# Tuning an antibody Fv against a Blautia acyltransferase

The target is an acyltransferase from Blautia, or possibly one domain of it. The site consists mostly of loops and strands, including Y42, the segment from D76 to S81 and the strand from V90 to T93.

Target sequence: MIELADNVRLSFNVTFVTHDGGTWAFRDNKRYADVIRYGKIYVGEHTFIGTGVIIMPGVTIGKRCVIGAGAVITRDIPANSVAVGVPAKVISTTEQYAEKCLKEQRTYNKEEYLRDKRKYLLEWLK

Starting Fv: VH: QVQLQQSGAELVKPGASVKLSCKASGYTFTDYYINWVRQRPEQGLEWIGWIFAEIDKTQYNEKFKGKATLTTDTSSSTAYMQLSRLTSEDSAVYFCARNDDDEVMLYWGQGTLVTVSA VL: DIVMTQSPATLSVTPGDRVSLSCRASQSIYGHVHWYQQKSHESPRLLIKYAKRLVSGIPSRFSGSGSGSDFTLSINSVEPEDVGVYYCQNSLELPLTFGAGTKLELK

A model of the two together, with the target as the first chain:
């Protein structure tokens, strides 16, 4: 079961893993034969999920998060977080990331941007 | 207006269980977590866990697993915490708190005093 | 578990003083820290979110600063109603954890 709140954006090849396949290793034991582990996945509003992200069962991702491409989300991600890596780790707040982006944008040479606009837009939009 | 109204003080014997309630009003109950926080006499604050009714999910501080059980009744907009096998170390004020949109505990109930005494 | 260490344990002040309360996390928490005030016999009150963001309705004499693992709550001119205990709280990962608190009292 997967629930995405309002304005969640997904990039390409995002995988939602809703069952823990690791239970296969012990389900041939009759004590554990009927063990099924489901994990509802929830993604809070306005969160961006990067390309190739894998979200494991039972994970809750908070509101207004930025999940970096290729991350494997194995634990809950609190709201307002930037998370990257395998396994994913929080590396800043969303606000701190936004401020960093704003500062980097301000360092562009405006004359170079106007002269070579297509190149900058392609690089900037990536 | 968001309000959290907690149940009244409890006086209980060691070994007993108690079920505390936290009735929410002024918002859509399933949209936010309800956290539970313990404060022992002359002590700081300890997070017990939260419950998120939207997806029927709980998270517990490992310290309180086996001690606390969190549930909700969505039809009455009420969160519950059951404390089991009480000892004198469980004597405390217990708060419920609703997160805001930033997942920070903004709205707090008034607290419920639990006293465990032989 | 992330340990939040607050200092000093008690701070005695005179109204009008500028004061600073320290909170140190046992690891970098990337600004996932919040500050609460608790007055005697009351519930905690949220003051500051994410190290620096003042909560609506909180007086502007309160401010927060810091990054990484070191955070500060400042009151630029203490008023008598500011007496109480101040807690910082980690929200980077579970379990959520609080510092032991700093008690602010009047001389």
């Amino acid at each position: 079961m997967i629930e995405l709140a309002d304005n969640v954006r997904l990039s390409f090849n995002v995988t939602f893993v809703t069952h823990d396949g690791g239970t296969w290793a012990f389900r041939d034991n009759k004590r554990y034969a009927d063990v099924i582990r489901y994990g509802k996945i929830y993604v809070g509003e306005h969160t961006f999920i990067g390309t190739g992200v894998i979200i494991m069962p039972g994970v809750t991702i908070g509101k207004r998060c930025v999940i970096g491409a290729g991350a494997v989300i194995t634990r809950d991600i609190p709201a307002n977080s930037v998370a990257v890596g395998v396994p994913a780790k929080v590396i800043s707040t969303t606000e701190q990331y936004a401020e960093k982006c704003l500062k980097e944008q301000r360092t562009y040479n405006k004359e170079e941007y106007l002269r070579d606009k297509r190149k900058y837009l392609l690089e900037w939009l990536k | 207006q968001v309000q959290l109204q907690q149940s009244g003080a409890e006086l209980v014997k060691p070994g007993a269980s108690v079920k505390l309630s936290c009735k929410a009003s002024g918002y859509t109950f399933t949209d936010y977590y309800i956290n539970w926080v313990r404060q022992r006499p002359e002590q700081g604050l300890e997070w017990i866990g939260w419950i998120f009714a939207e997806i029927d999910k709980t998270q517990y501080n490992e310290k309180f697993k086996g001690k606390a059980t969190l549930t909700t009744d969505t039809s009455s907009s009420t969160a519950y915490m059951q404390l089991s096998r009480l000892t004198s170390e469980d004597s405390a004020v217990y708060f419920c708190a609703r997160n805001d949109d930033d997942e920070v505990m903004l709205y707090w109930g008034q607290g419920t005093l639990v006293t465990v005494s032989a | 578990d992330i340990v939040m260490t607050q200092s000093p344990a008690t701070l005695s002040v005179t109204p009008g003083d500028r004061v600073s309360l320290s909170c140190r996390a046992s690891q970098s928490i990337y600004g996932h820290v919040h500050w609460y005030q608790q007055k005697s016999h009351e519930s905690p009150r949220l003051l500051i979110k994410y190290a620096k963001r003042l909560v609506s309705g909180i007086p502007s004499r309160f401010s927060g600063s810091g990054s990484g693992s070191d955070f500060t709550l400042s009151i630029n001119s203490v008023e008598p109603e500011d007496v109480g205990v101040y807690y910082c709280q980690n929200s980077l990962e579970l379990p959520l954890t609080f510092g032991a608190g700093t008690k602010l009292e009047l001389k």

Binder residues carry H: for the heavy chain or L: for the light chain, and target residues have no prefix. Numbering runs sequentially along each chain. All structures and binding effects here are computed by a model, not measured. Each mutant is built on the incumbent, the best design so far, and compared with it.

## L:Y30->H + L:H32->F

In CDR-L1, L:Y30 lies against V90, I91 and S92, while L:H32 hydrogen-bonds to S81 and touches T93. What happens when both rings change?

Prediction: Computed binding goes down sharply. The model cannot place the mutant reliably, so neither mutation can be singled out. The starting design stays.

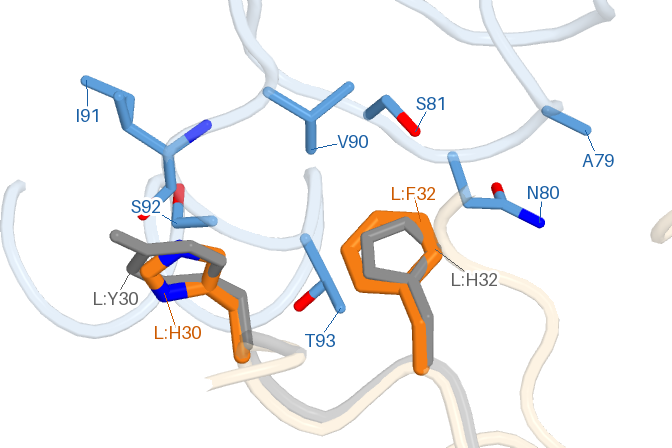
L:Y30->H + L:H32->F overlaid on the earlier pose near S81 and V90 to T93, with old side chains gray, new ones orange and target residues blue. Dashes in these pictures mark polar contacts in a single prediction; the text follows the consensus of the predictions, so the two can differ.

## H:D102->R + L:Y30->S

H:D102 in CDR-H3 hydrogen-bonds to N80, and L:Y30 covers the strand. How does a charge reversal fare alongside a much smaller side chain?

Prediction: The pair is computed to be very unfavorable and is dropped. No dependable pose emerges. Arginine may be repelled by nearby K63 and R64, and serine may leave the strand uncovered.

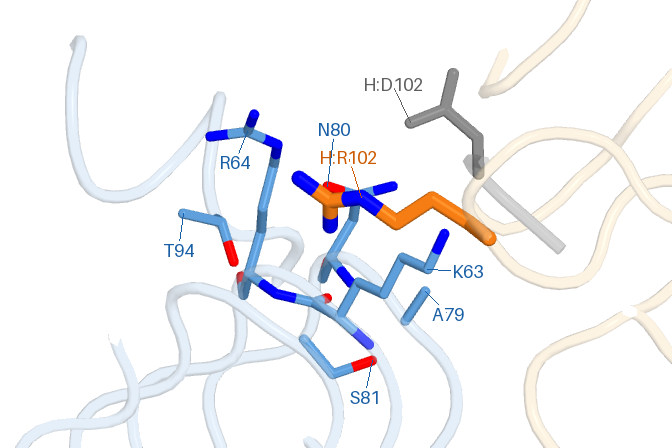
H:D102->R overlaid on the earlier pose near K63, R64 and N80.

## L:H32->F

L:H32 touches T93 and hydrogen-bonds to S81. Can phenylalanine replace it when nothing else changes?

Prediction: By the model, this mutant is far less likely to bind, and it is set aside. Its placement is uncertain. In this background, the nonpolar ring may not compensate for the lost hydrogen bond.

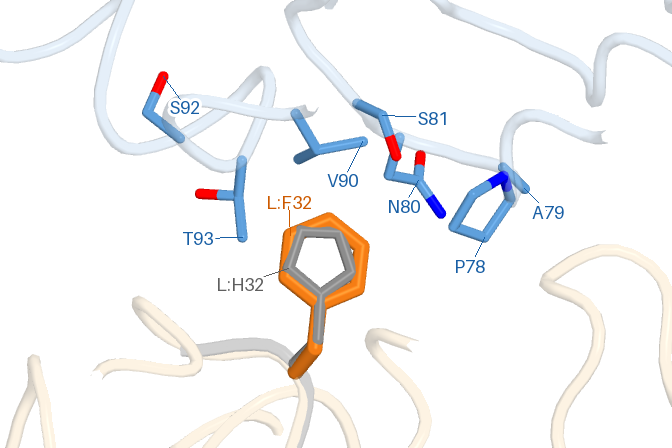
L:H32->F beside P78, S81, V90 and T93.

## H:E54->R + L:Y30->H

H:E54 in CDR-H2 sits against E3, acid beside acid, and L:Y30 rests along V90 to S92. What do arginine and histidine do here?

Prediction: Computed binding goes up, and this mutant becomes the incumbent. H:R54 forms a salt bridge with E3 and leans on Y42. L:H30 touches I91 and hydrogen-bonds to the backbone of V90 and I91. Turning repulsion into attraction is a plausible cause, though this pair cannot apportion the credit.

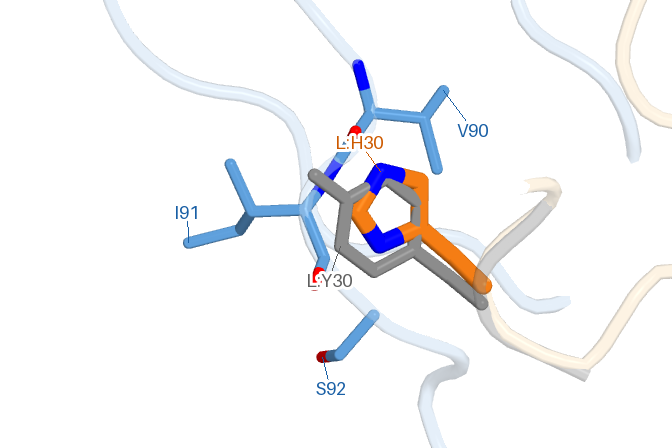
L:Y30->H beside V90, I91 and S92.

## H:K57->Q + H:D102->E

H:K57 in CDR-H2 hydrogen-bonds to T60 and the G58 backbone and forms a salt bridge with D76. H:D102 bonds to N80 and, in this incumbent, pairs with R64. Are these modest substitutions tolerated?

Prediction: The predicted effect is strongly negative, so the incumbent holds. The model finds no trustworthy arrangement. Glutamine lacks the charge for D76, and glutamate's extra length may misplace the acid.

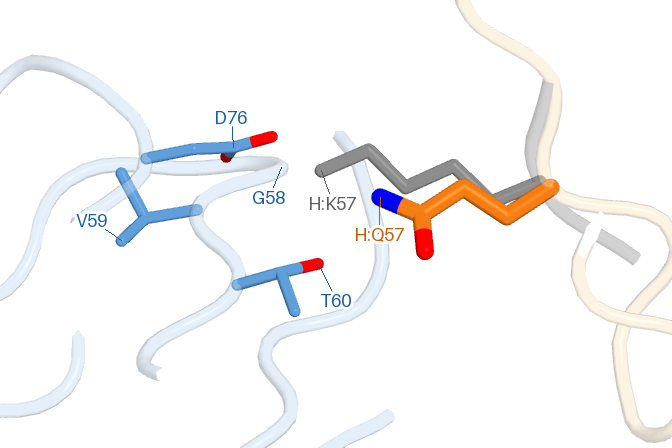
H:K57->Q overlaid on the earlier pose near G58, T60 and D76.

## H:F52->G + L:L92->G

H:F52 in CDR-H2 rests against Y42, and L:L92 in CDR-L3 against V90. What follows when both side chains are removed?

Prediction: Computed binding drops steeply, and the mutant is discarded. It has no convincing pose. Glycine probably costs nonpolar contact and may also loosen both loops.

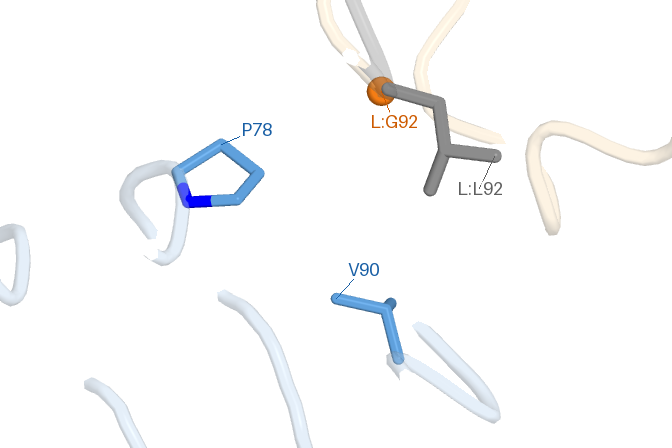
L:L92->G beside P78 and V90.

## H:R54->V + L:H30->M

H:R54 pairs with E3 and touches Y42, while L:H30 bonds to the strand's backbone. Can hydrophobic side chains do these jobs?

Prediction: The mutant is much less likely to bind, by the model, and is not kept. H:V54 still touches Y42, and L:M30 touches V90 and I91, but the salt bridge and backbone hydrogen bonds are gone. Nonpolar contact apparently cannot replace that combination.

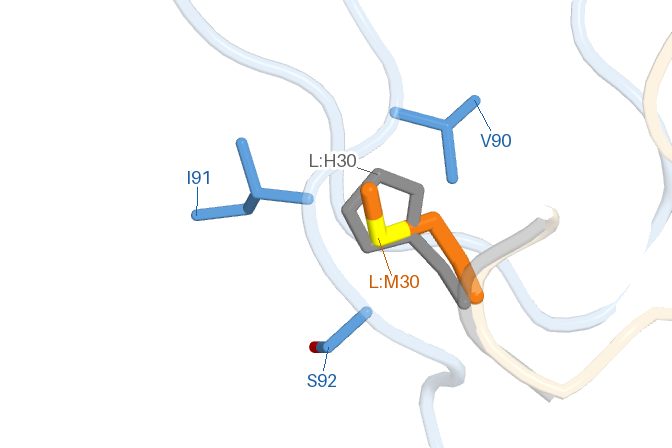
L:H30->M beside V90, I91 and S92.

## H:E103->L + L:H32->M

H:E103 in CDR-H3 touches A79 and hydrogen-bonds to its backbone. L:H32 contacts P78 and T93 and bonds to S81. How do leucine and methionine compare?

Prediction: These mutations are computed to be highly unfavorable, leaving the incumbent in place. The pose is unreliable. Leucine cannot make glutamate's hydrogen bond, and flexible methionine may fit less well than a ring.

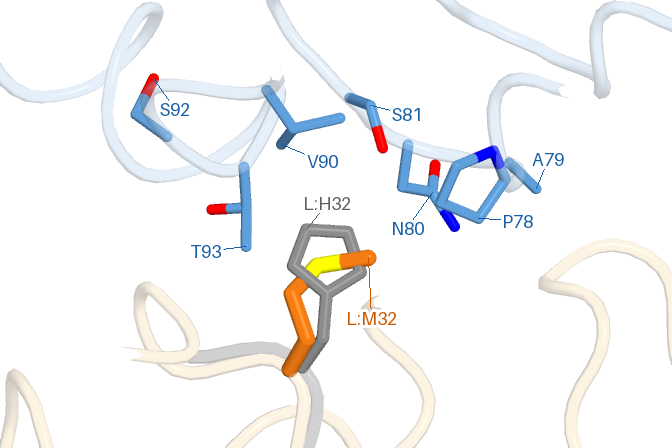
L:H32->M overlaid on the earlier pose near P78, S81 and T93.

## H:K57->S + L:R53->H

H:K57 engages G58, T60 and D76, and L:R53 in CDR-L2 forms a salt bridge with E95. What is the effect of shorter, largely neutral replacements?

Prediction: Computed binding goes far down, and neither mutation is retained. The complex is poorly defined. Both salt bridges are presumably lost, and as in the glutamine mutant, H:57 has no charge to offer D76.

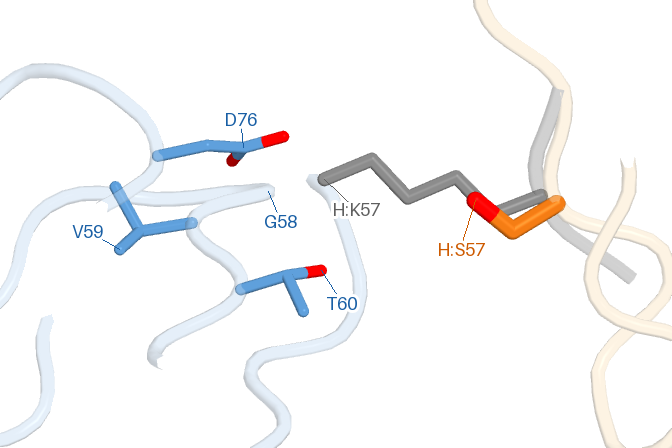
H:K57->S overlaid on the earlier pose near G58, T60 and D76.

## H:L106->K + L:H30->Y

H:L106 in CDR-H3 has no lasting contact with the target, while L:H30 bonds to the backbone of V90 and I91. What comes of adding a lysine and restoring the tyrosine?

Prediction: Computed binding is essentially unchanged, and the incumbent stays. H:K106 makes no persistent contact, and L:Y30 trades the hydrogen bonds for packing along V90 to S92. Either ring seems workable, which hints that H:R54 supplied the earlier gain.

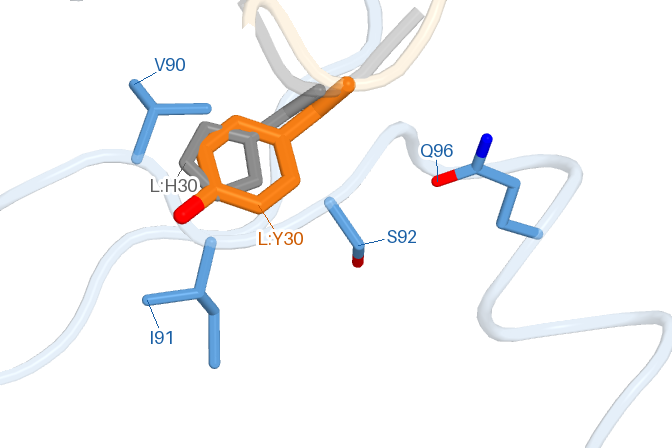
L:H30->Y beside V90, I91, S92 and Q96.

## H:E103->Y + L:S91->R

H:E103 bonds to the A79 backbone, and L:S91 in CDR-L3 only grazes P78. How does the interface respond to two larger side chains?

Prediction: The model makes binding far less likely, so the pair is rejected. It gives no firm placement. Crowding around P78 and A79, or loss of glutamate's hydrogen bond, could be responsible.

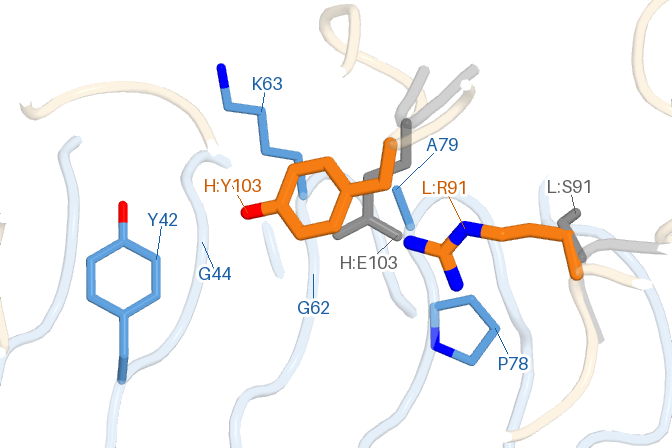
H:E103->Y + L:S91->R near K63, P78 and A79.

## H:F52->L + H:R54->N

Both H:F52 and H:R54 lie against Y42, and the arginine also pairs with E3. Will smaller side chains serve?

Prediction: The predicted effect is negative, and the incumbent remains. H:L52 loses its hold on Y42, and H:N54 merely brushes E3. The H:K57 salt bridge to D76 and the H:E103 hydrogen bond to A79 also disappear, suggesting that this corner helps position the rest.

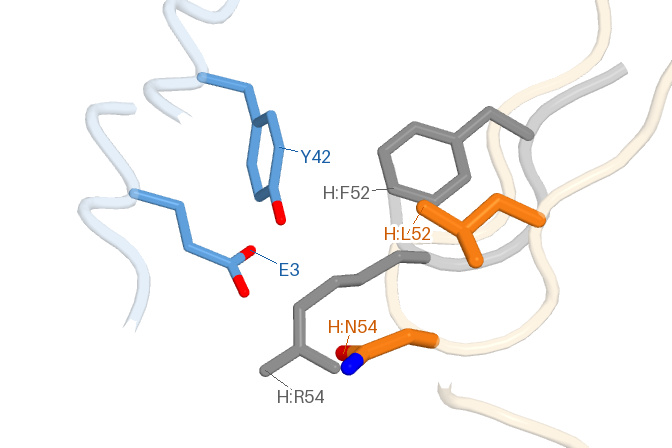
H:F52->L + H:R54->N beside E3 and Y42.

## L:H32->F

L:H32 contacts P78 and T93 and bonds to S81, now in a design carrying H:R54 and L:H30. What does phenylalanine do in this setting?

Prediction: It is computed to be favorable, giving a new incumbent. L:F32 nestles among P78, S81, V90, S92 and T93, and this broader packing probably outweighs the lost hydrogen bond. This design differs from the very first mutant only by H:E54->R. The arginine may therefore steady the complex enough for phenylalanine to help, though the local contacts do not explain that dependence.

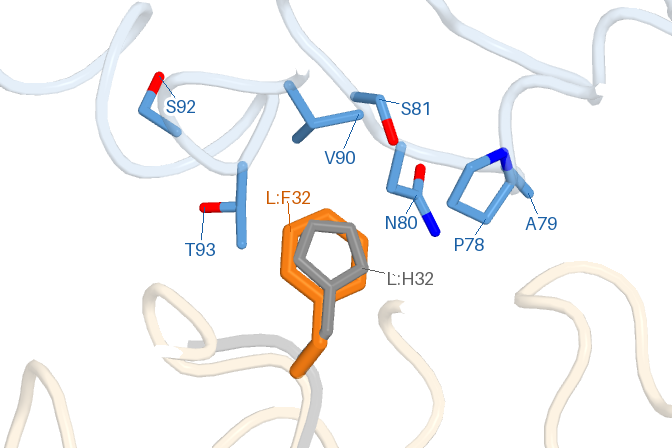
L:H32->F among P78, S81, V90, S92 and T93.

## H:T58->I + L:K52->S

Neither H:T58 in CDR-H2 nor L:K52 in CDR-L2 keeps a regular contact with the target. Does changing them matter?

Prediction: Computed binding goes up, and both mutations are kept. Neither new residue engages the target, although neighboring H:K57 gains packing against T60. A subtle loop adjustment is possible, but the contacts do not really explain the gain or assign it to one mutation.

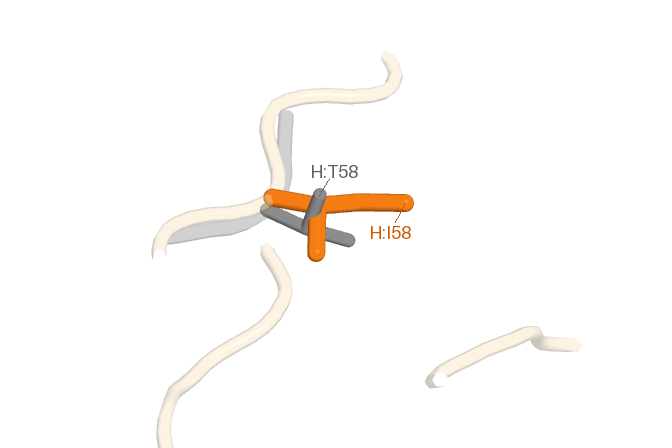
H:T58->I, with no target residue close enough to be drawn.

## The resulting design

The best design carries H:E54->R + H:T58->I + L:Y30->H + L:H32->F + L:K52->S. By the model, it is far more likely to bind than the starting Fv, and its interface is predicted with confidence.

Final Fv: VH: QVQLQQSGAELVKPGASVKLSCKASGYTFTDYYINWVRQRPEQGLEWIGWIFARIDKIQYNEKFKGKATLTTDTSSSTAYMQLSRLTSEDSAVYFCARNDDDEVMLYWGQGTLVTVSA VL: DIVMTQSPATLSVTPGDRVSLSCRASQSIHGFVHWYQQKSHESPRLLIKYASRLVSGIPSRFSGSGSGSDFTLSINSVEPEDVGVYYCQNSLELPLTFGAGTKLELK

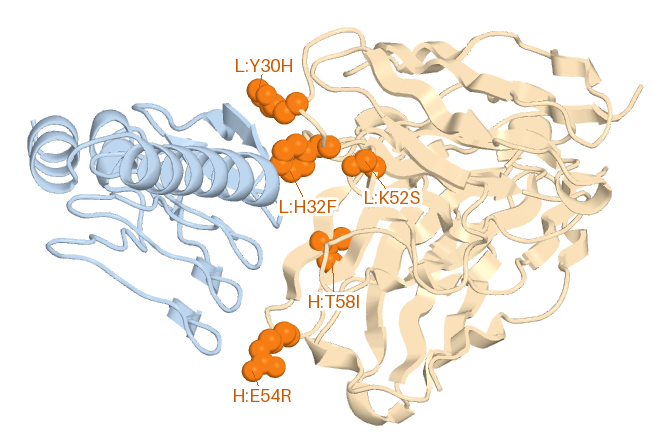
The final complex, with the target pale blue, the binder pale orange and side chains that differ from the start as orange spheres.

## What this target wants

The predictions favor positive charges facing the target's acids: arginine at H:54 for E3, and lysine at H:57 for D76, G58 and T60. They also favor rings against its packing surfaces: phenylalanine at H:52 for Y42, histidine or tyrosine at L:30 along V90 to S92, and phenylalanine at L:32, provided H:R54 is present.

The best design also keeps H:D102 and H:E103 hydrogen-bonded to N80 and A79, and L:L92 against V90. These were changed only in pairs, so their individual importance is less certain.

The predictions argue against an acid opposite E3, neutral replacements at H:54 or H:57, glycine at the packing positions, and added bulk at H:103 and L:91 together. As L:32 shows, a mutation's predicted value can reverse when another part of the interface changes.